# Reading a nanobody interface with a bacterial nucleotidyltransferase domain

The starting design is a nanobody that lays its framework and CDR loops across a helix and a neighbouring strand and loop of its target, a bacterial polymerase beta nucleotidyltransferase domain-containing protein.

Target sequence: MISDTEREAIIQCARKFGASRVYLFGSCTQKERGYHDIDIAVEGIPPHRFFKFYAEVMRQLNQPVDVIDLSEQNPLAQLVKERGIVIYG

Starting nanobody: QVQLQESGGGLVQAGGSLRLSCAASGNISGINMMGWYRQAPGKEREFVAGIYRGSPSYADSVKGRFTISRDNAKNTVYLQMNSLKPEDTAVYYCAAKKRYGGGLYWGQGTQVTVSS

Here is the predicted structure of the unmutated complex.
Amino acid sequence: MISDTEREAIIQCARKFGASRVYLFGSCTQKERGYHDIDIAVEGIPPHRFFKFYAEVMRQLNQPVDVIDLSEQNPLAQLVKERGIVIYG
Amino acid sequence: QVQLQESGGGLVQAGGSLRLSCAASGNISGINMMGWYRQAPGKEREFVAGIYRGSPSYADSVKGRFTISRDNAKNTVYLQMNSLKPEDTAVYYCAAKKRYGGGLYWGQGTQVTVSS
Repeated sequence: MISDTEREAIIQCARKFGASRVYLFGSCTQKERGYHDIDIAVEGIPPHRFFKFYAEVMRQLNQPVDVIDLSEQNPLAQLVKERGIVIYG
Repeated sequence: QVQLQESGGGLVQAGGSLRLSCAASGNISGINMMGWYRQAPGKEREFVAGIYRGSPSYADSVKGRFTISRDNAKNTVYLQMNSLKPEDTAVYYCAAKKRYGGGLYWGQGTQVTVSS
């Protein structure tokens, strides 16, 4: 499970860059302490802001971060929406 | 896997220009994000410029001086760096992301040194 500090940093980035929704998914949503990456999926960030959003999340977090843009068609979208945790929007 | 090869770094006087290139090879289908980060000694790696789904973006510190472009036929991204300052001295890393993958592929980096 990610920390409150990490969660707040992601939410601040989401707000700053205009995301409509952010999910956590993958191992960082589990109670176990053995995750390596923070997996997030976002909706609503315009293409001209997405690279900067990714860069800012990377800068704010001390863990490796993977970002998936759900504003495009993505084969993981149903799984993320079904099993992910909404943290913003 | 994706391999990223940077070129075009070097030593240049302040006010000068350089053009960096980054060619992607290997399993390149699905790459929709390519760009540049840089890292100066003792500092964190920071975003410089990138193209995502055809839309360019720039760090505030380089806006108006640097121009990013992409040649889709060559799977190559370019960074035209004008009006260089000593503060631009860094190793410049190419980065790319596939549409469905969450993480970044990184190049080995190219040194840019701007002397006063």

Binder Met33, Tyr37, Phe47, Leu104 and Trp106 cover a helical face formed by target Phe50, Phe51, Tyr54, Ala55 and Met58, while binder Arg53 and Arg99 reach an acidic patch nearby. Numbering is sequential along each chain, not an antibody scheme, and residues below are the binder's unless marked as the target's. Every structure and every verdict on binding here comes from computation, not measurement.

## Trial 1

Problem: Gly35 and Ile51 only graze target Phe51. What does G35S/I51V do?

Solution: The modelled interface deteriorates. Ser35 rests against target Phe51, but Tyr37 loses target Phe51 and Ala55, perhaps through crowding.

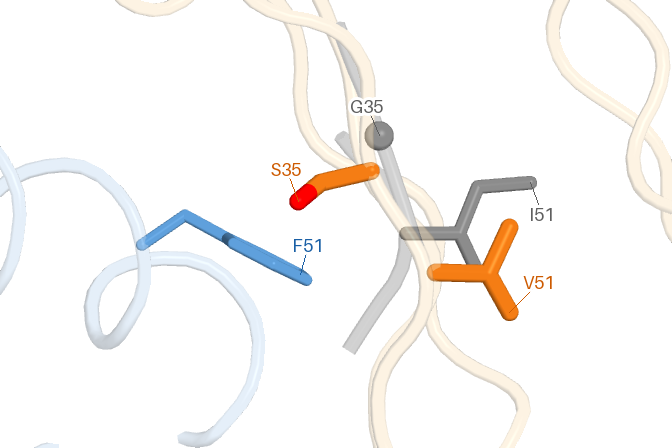
G35S/I51V beside target Phe51, with old side chains gray, new ones orange and target residues blue. Throughout, dashed lines are the polar contacts of just the one model drawn; the discussion ignores those that don't recur across predictions.

## Trial 2

Problem: Arg53 forms salt bridges with target Asp69 and Glu72. How does R53Y fare?

Solution: It is predicted to bind far worse, and no reliable pose emerges. Neutral tyrosine probably cannot satisfy the paired carboxylates.

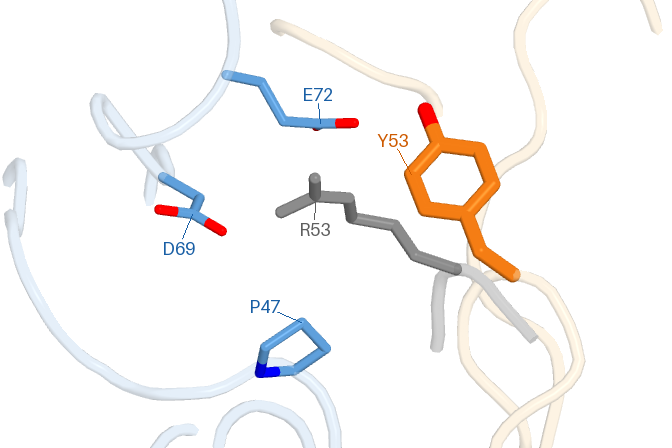
R53Y laid onto the baseline pose, near target Pro47, Asp69 and Glu72.

## Trial 3

Problem: Arg53 pairs with those acids, and Lys97 lies against target Tyr54. What follows from R53K/K97V?

Solution: The modelled interface deteriorates sharply, leaving the pose uncertain. Lysine keeps the charge but may lack arginine's reach and hydrogen-bonding geometry; K97V could equally be responsible.

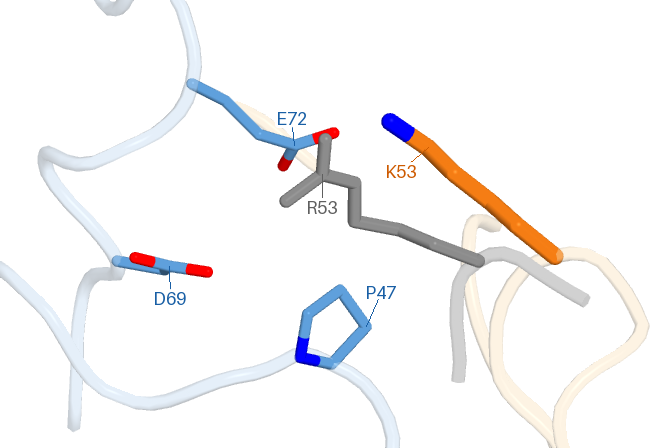
R53K laid onto the baseline pose, near target Pro47, Asp69 and Glu72.

## Trial 4

Problem: Gly35 scarcely reaches target Phe51. What happens with G35I?

Solution: Predicted binding is much worse, with no dependable pose. In this baseline, neighbouring side chains may leave isoleucine too little room.

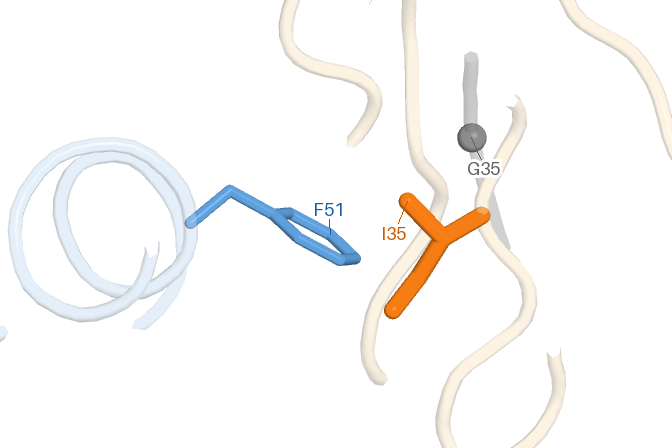
G35I beside target Phe51.

## Trial 5

Problem: Met34 brushes target Phe51, and Arg99 forms a salt bridge with target Glu72. What does M34T/R99D do?

Solution: The variant is predicted to bind worse. Asp99 only skims target Ile68 and Asn74, and Gly102 loses its hydrogen bonds to target Tyr54 and Val67. The acidic patch may repel aspartate, though M34T could contribute.

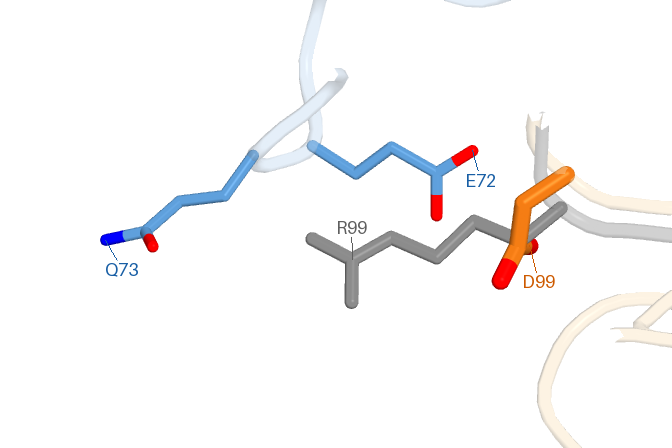
R99D with target Glu72 and Gln73.

## Trial 6

Problem: Met34 grazes target Phe51, while Ser55 sits against target Pro47 and His48. How does M34W/S55L compare?

Solution: The modelled interface deteriorates. Both positions keep their partners, while Gly102 loses its hydrogen bonds. Added bulk at either site may nudge the loops.

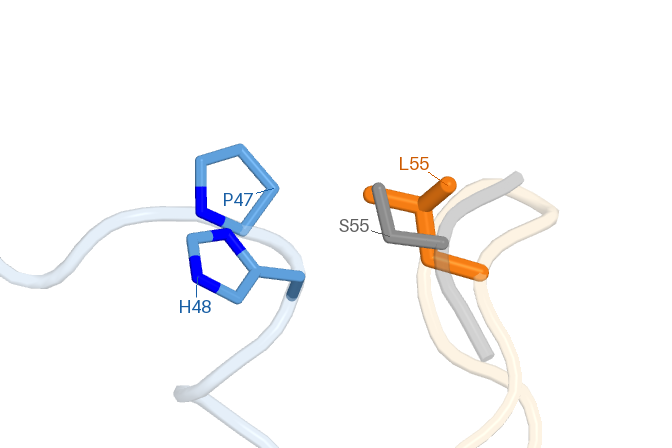
S55L with target Pro47 and His48.

## Trial 7

Problem: Gly35 lightly touches target Phe51, and Arg99 pairs with target Glu72. What comes of G35A/R99L?

Solution: Predicted binding worsens. Ala35 meets target Phe51, and Leu99 trades the salt bridge for target Asn74 and Pro75. Phe47 loses target Ala55, possibly reflecting crowding around position 35.

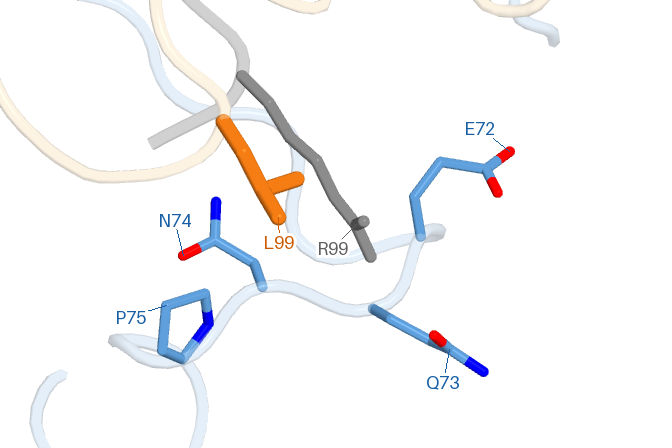
R99L with target Glu72, Gln73, Asn74 and Pro75.

## Trial 8

Problem: Ser55 contacts target Pro47 and His48; Tyr100 lies on target Asn74 and Pro75. What does S55A/Y100S do?

Solution: The modelled interface improves, and this becomes the baseline. Ala55 keeps both partners, Ser100 touches target Pro75, and Gly102 switches its hydrogen bonding to target Asp66. Smaller side chains may let the loops settle, though neither mutation is tested alone.

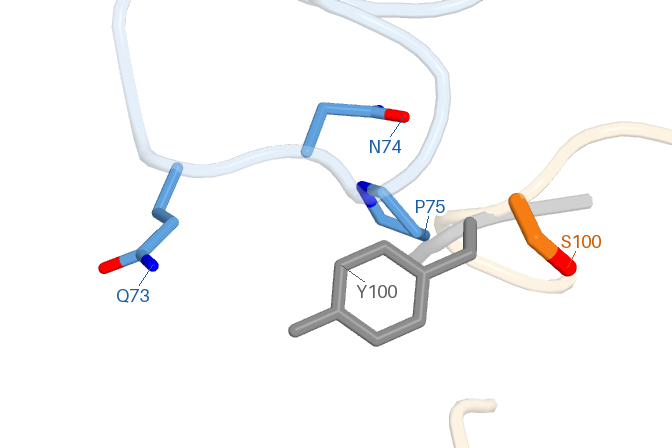
Y100S with target Gln73, Asn74 and Pro75.

## Trial 9

Problem: Ser29 has no steady contact, Met33 rests on target Phe50, Phe51 and Tyr54, and Ser57 meets target Lys52. How does S29F/M33G/S57A fare?

Solution: It is predicted to bind better, and all three mutations carry forward. Phe29 stays off the interface, Gly33 grazes target Phe51, Ala57 meets target His48, and Tyr52 gains target Phe51. Removing methionine may let the aromatic face nestle closer, but the credit cannot be divided.

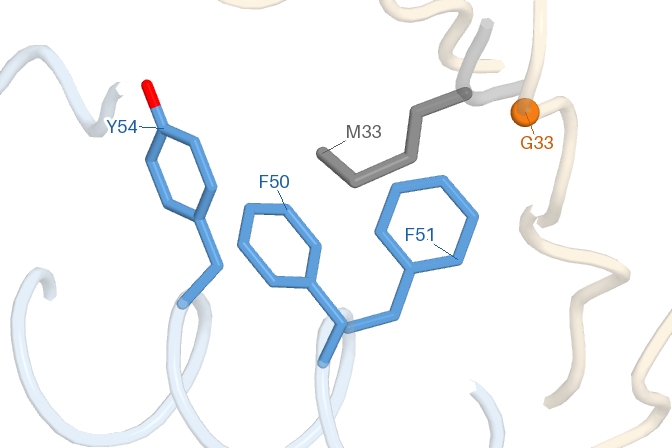
M33G with target Phe50, Phe51 and Tyr54.

## Trial 10

Problem: Gly35 still only brushes target Phe51. What does G35I do on this baseline?

Solution: The modelled interface improves, so Ile35 joins the baseline. It packs against target Phe51, plausibly using space vacated by Met33. The contrast with trial 4 shows how much a mutation depends on its background.

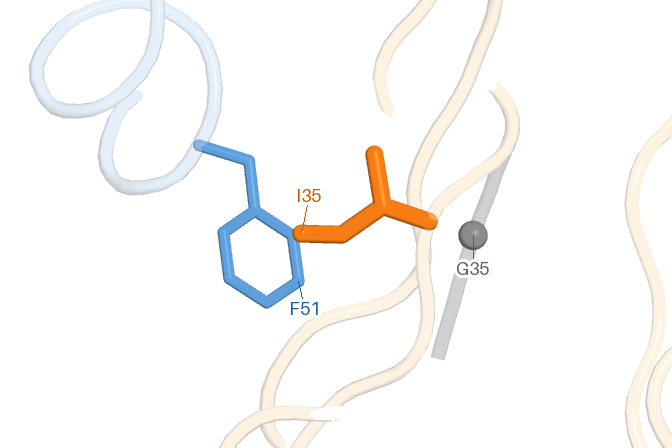
G35I next to target Phe51.

## Trial 11

Problem: Ser100 now skims target Ile68, Asn74, Pro75 and Leu76. What follows from S100D?

Solution: Predicted binding is essentially unchanged, and the baseline stays. Asp100 leans on target Pro75, apparently a peripheral contact.

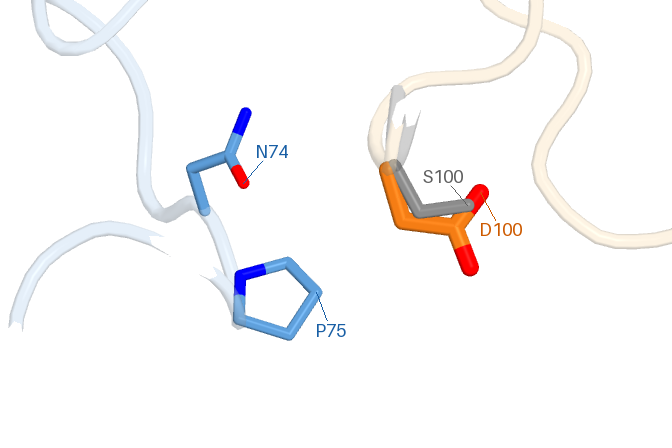
S100D with target Asn74 and Pro75.

## Trial 12

Problem: Ile35 contacts target Phe51. Lys97 lies along target Phe50, Phe51 and Tyr54 and hydrogen-bonds to the backbone of target Val67. What does I35R/K97I do?

Solution: The modelled interface deteriorates severely, with no trustworthy pose. Burying arginine in a nonpolar site, losing lysine's hydrogen bond, or both could explain it.

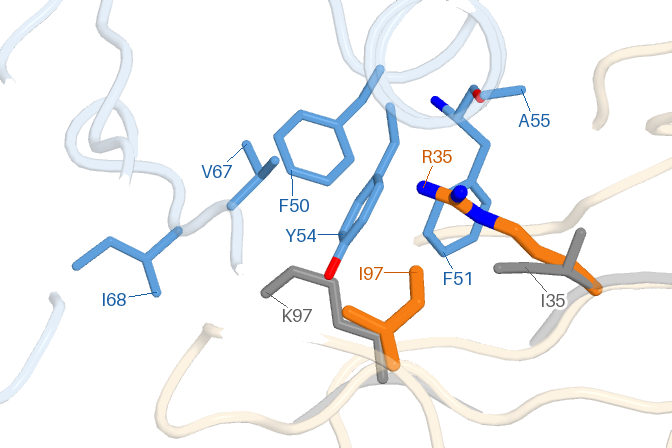
I35R/K97I laid onto the baseline pose, near target Phe50, Phe51, Tyr54 and Val67.

## Trial 13

Problem: Tyr52 contacts target Pro47, Phe50 and Phe51 and hydrogen-bonds to target Asp69 and Glu72. Ala55 meets target Pro47 and His48, and Ser100 skims the surface around target Pro75. How does Y52F/A55F/S100D compare?

Solution: It is predicted to bind worse. The pose shifts, putting Phe52 on target Phe51, Tyr54 and Met58, Phe55 on target Phe51 and Lys52, and Asp100 on target Asn74 and Pro75. Since S100D alone is neutral, the missing hydroxyl or the bulk at 55 is the likelier cause.

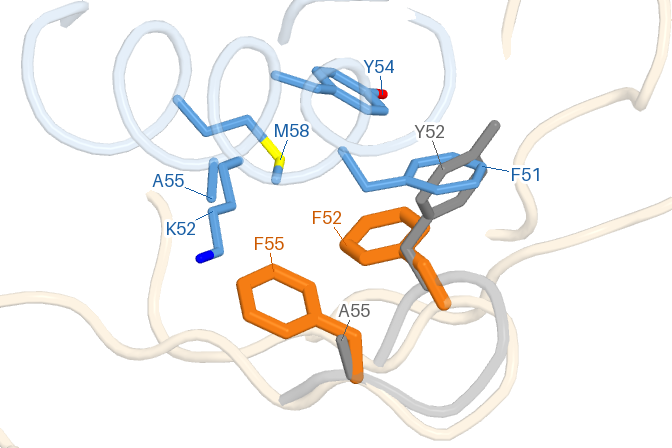
Y52F/A55F with the old binder laid onto the new pose, near target Phe51, Lys52, Tyr54 and Met58.

## Trial 14

Problem: Ile51 hardly touches target Phe51. What happens with I51F?

Solution: Predicted binding is far worse. The contacts are unchanged and do not explain it; the ring might disturb the nanobody's own packing.

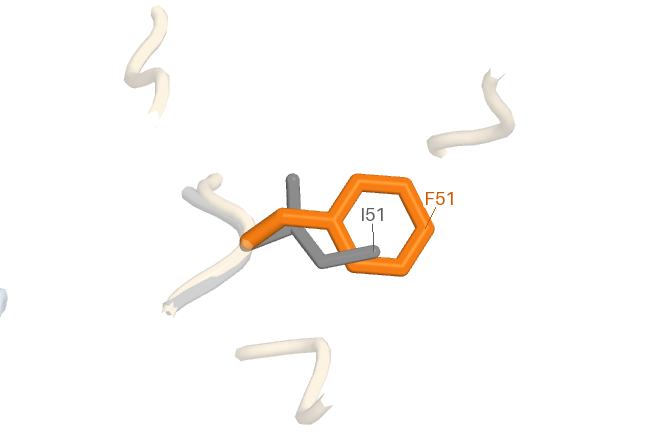
I51F, with no target residue close enough to draw.

## Trial 15

Problem: Leu104 rests on target Tyr54 and Met58. What does L104D do?

Solution: The modelled interface deteriorates. Asp104 hydrogen-bonds to target Tyr54 but loses target Met58, suggesting that a polar bond cannot replace nonpolar cover here.

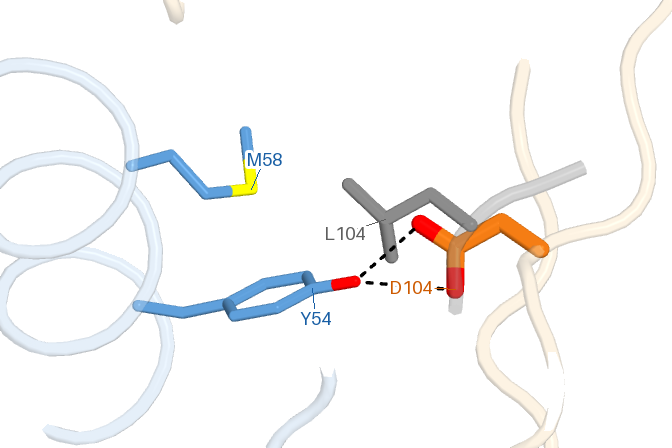
L104D with target Tyr54 and Met58.

## Trial 16

Problem: Arg99 pairs with target Glu72 and lies along target Asn74 and Pro75. How does R99Q fare?

Solution: The modelled interface holds about level, and Arg99 stays. Gln99 keeps a backbone hydrogen bond to target Asn74 and adds a bond to the backbone of target Gln73, so the salt bridge appears replaceable.

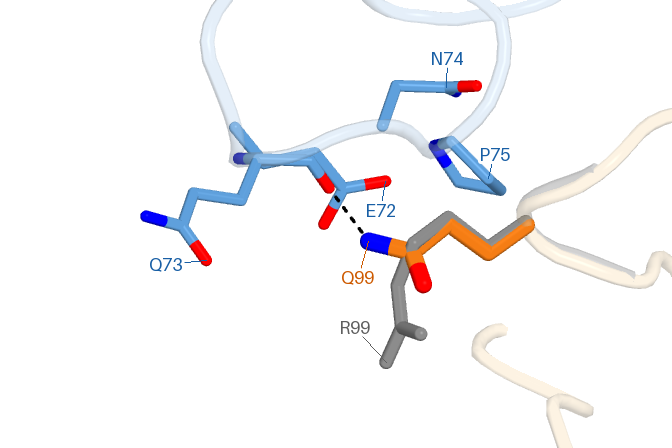
R99Q with target Glu72, Gln73, Asn74 and Pro75.

## Trial 17

Problem: Met34 grazes target Phe51, Arg53 bridges target Asp69 and Glu72, and Pro56 brushes target His48. What comes of M34S/R53G/P56T?

Solution: This variant is predicted to bind much worse. Gly53 makes no salt bridges, and Arg99 also loses target Glu72. Leaving the acids without a countercharge is the likely cause, though the other mutations may alter loop shape.

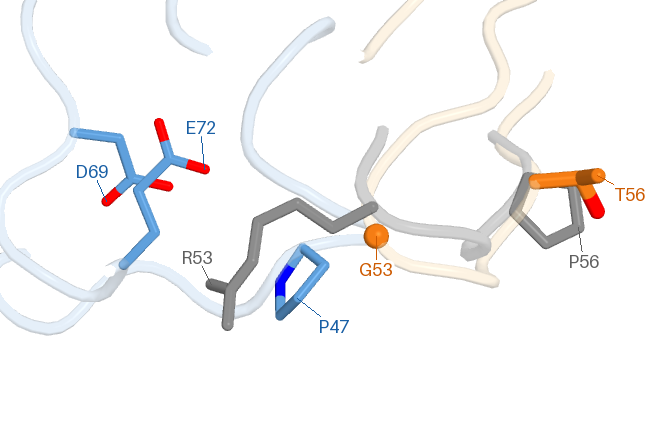
R53G/P56T with target Pro47, Asp69 and Glu72.

## Trial 18

Problem: Leu104 covers target Tyr54 and Met58. What follows from L104F?

Solution: The modelled interface deteriorates greatly. Phe104 keeps only target Tyr54, and Tyr37 loses target Ala55 and Met58. The larger ring may prop the framework away from the helix.

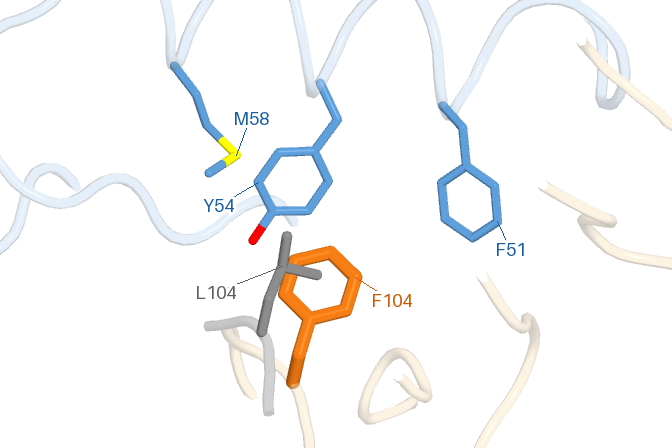
L104F with target Phe51, Tyr54 and Met58.

## Trial 19

Problem: Ile35 meets target Phe51, Arg99 engages target Glu72, Asn74 and Pro75, and Gly101 skims target Asp66 and Ile68. What does I35T/R99N/G101Y do?

Solution: Predicted binding is about the same, so the baseline stands. Thr35 keeps target Phe51, Asn99 hydrogen-bonds to target Gln73 and Asn74, and Tyr101 makes only glancing contact. New bonds may offset those lost to target Asp66 and Glu72.

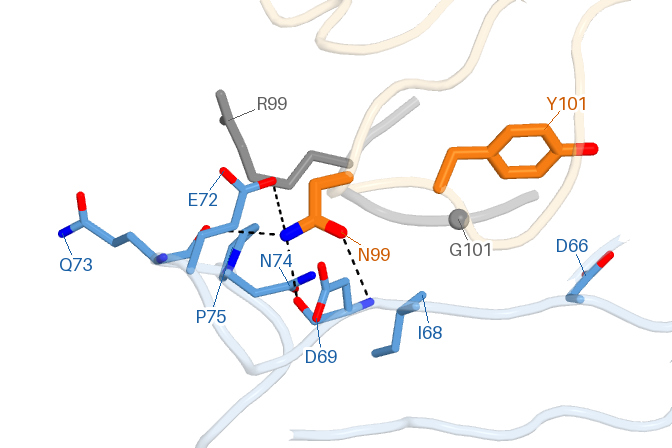
R99N/G101Y near target Asp66, Ile68, Glu72, Gln73 and Asn74.

## What this target wants

The best design comes from trial 10, carries S29F/M33G/G35I/S55A/S57A/Y100S, and is predicted to bind far better than the start, with a confidently modelled interface.

Final nanobody: QVQLQESGGGLVQAGGSLRLSCAASGNIFGINGMIWYRQAPGKEREFVAGIYRGAPAYADSVKGRFTISRDNAKNTVYLQMNSLKPEDTAVYYCAAKKRSGGGLYWGQGTQVTVSS

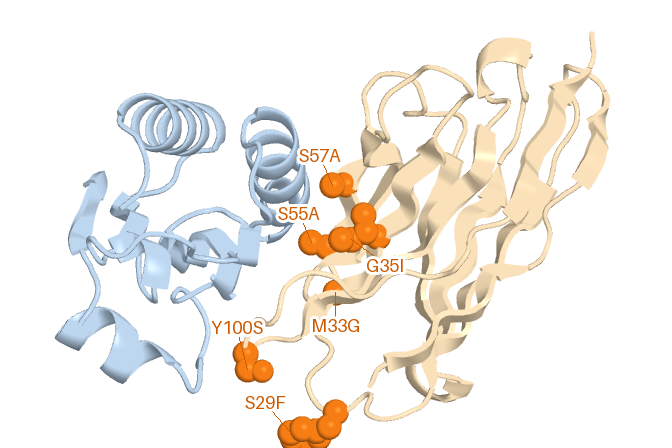
The final complex, with the target pale blue, the binder pale orange and side chains that differ from the start as orange spheres.

The predictions favor closely fitted nonpolar cover over target Phe51, Tyr54, Ala55 and Met58, supplied by Ile35, Tyr37, Phe47, Leu104 and Trp106. Leucine suits position 104 better than a ring or an acid, and isoleucine helps at 35 only in the background that includes Gly33. Lys97 lays its long chain along the aromatic face and bonds to the backbone of target Val67.

At target Asp69 and Glu72, they favor Arg53 beside the hydroxyl-bearing Tyr52. Position 99 accepts a neutral amide, the favored design has small residues at 55 and 100, and the backbones of Gly102 and Gly103 bond to target Asp66.

The predictions disfavor replacing Arg53 or putting phenylalanine at 51. Less certainly, because the mutations come in combination, they also disfavor charge at 35, branched nonpolar residues at 97, bulk at 55, an acid at 99 and changes to Met34.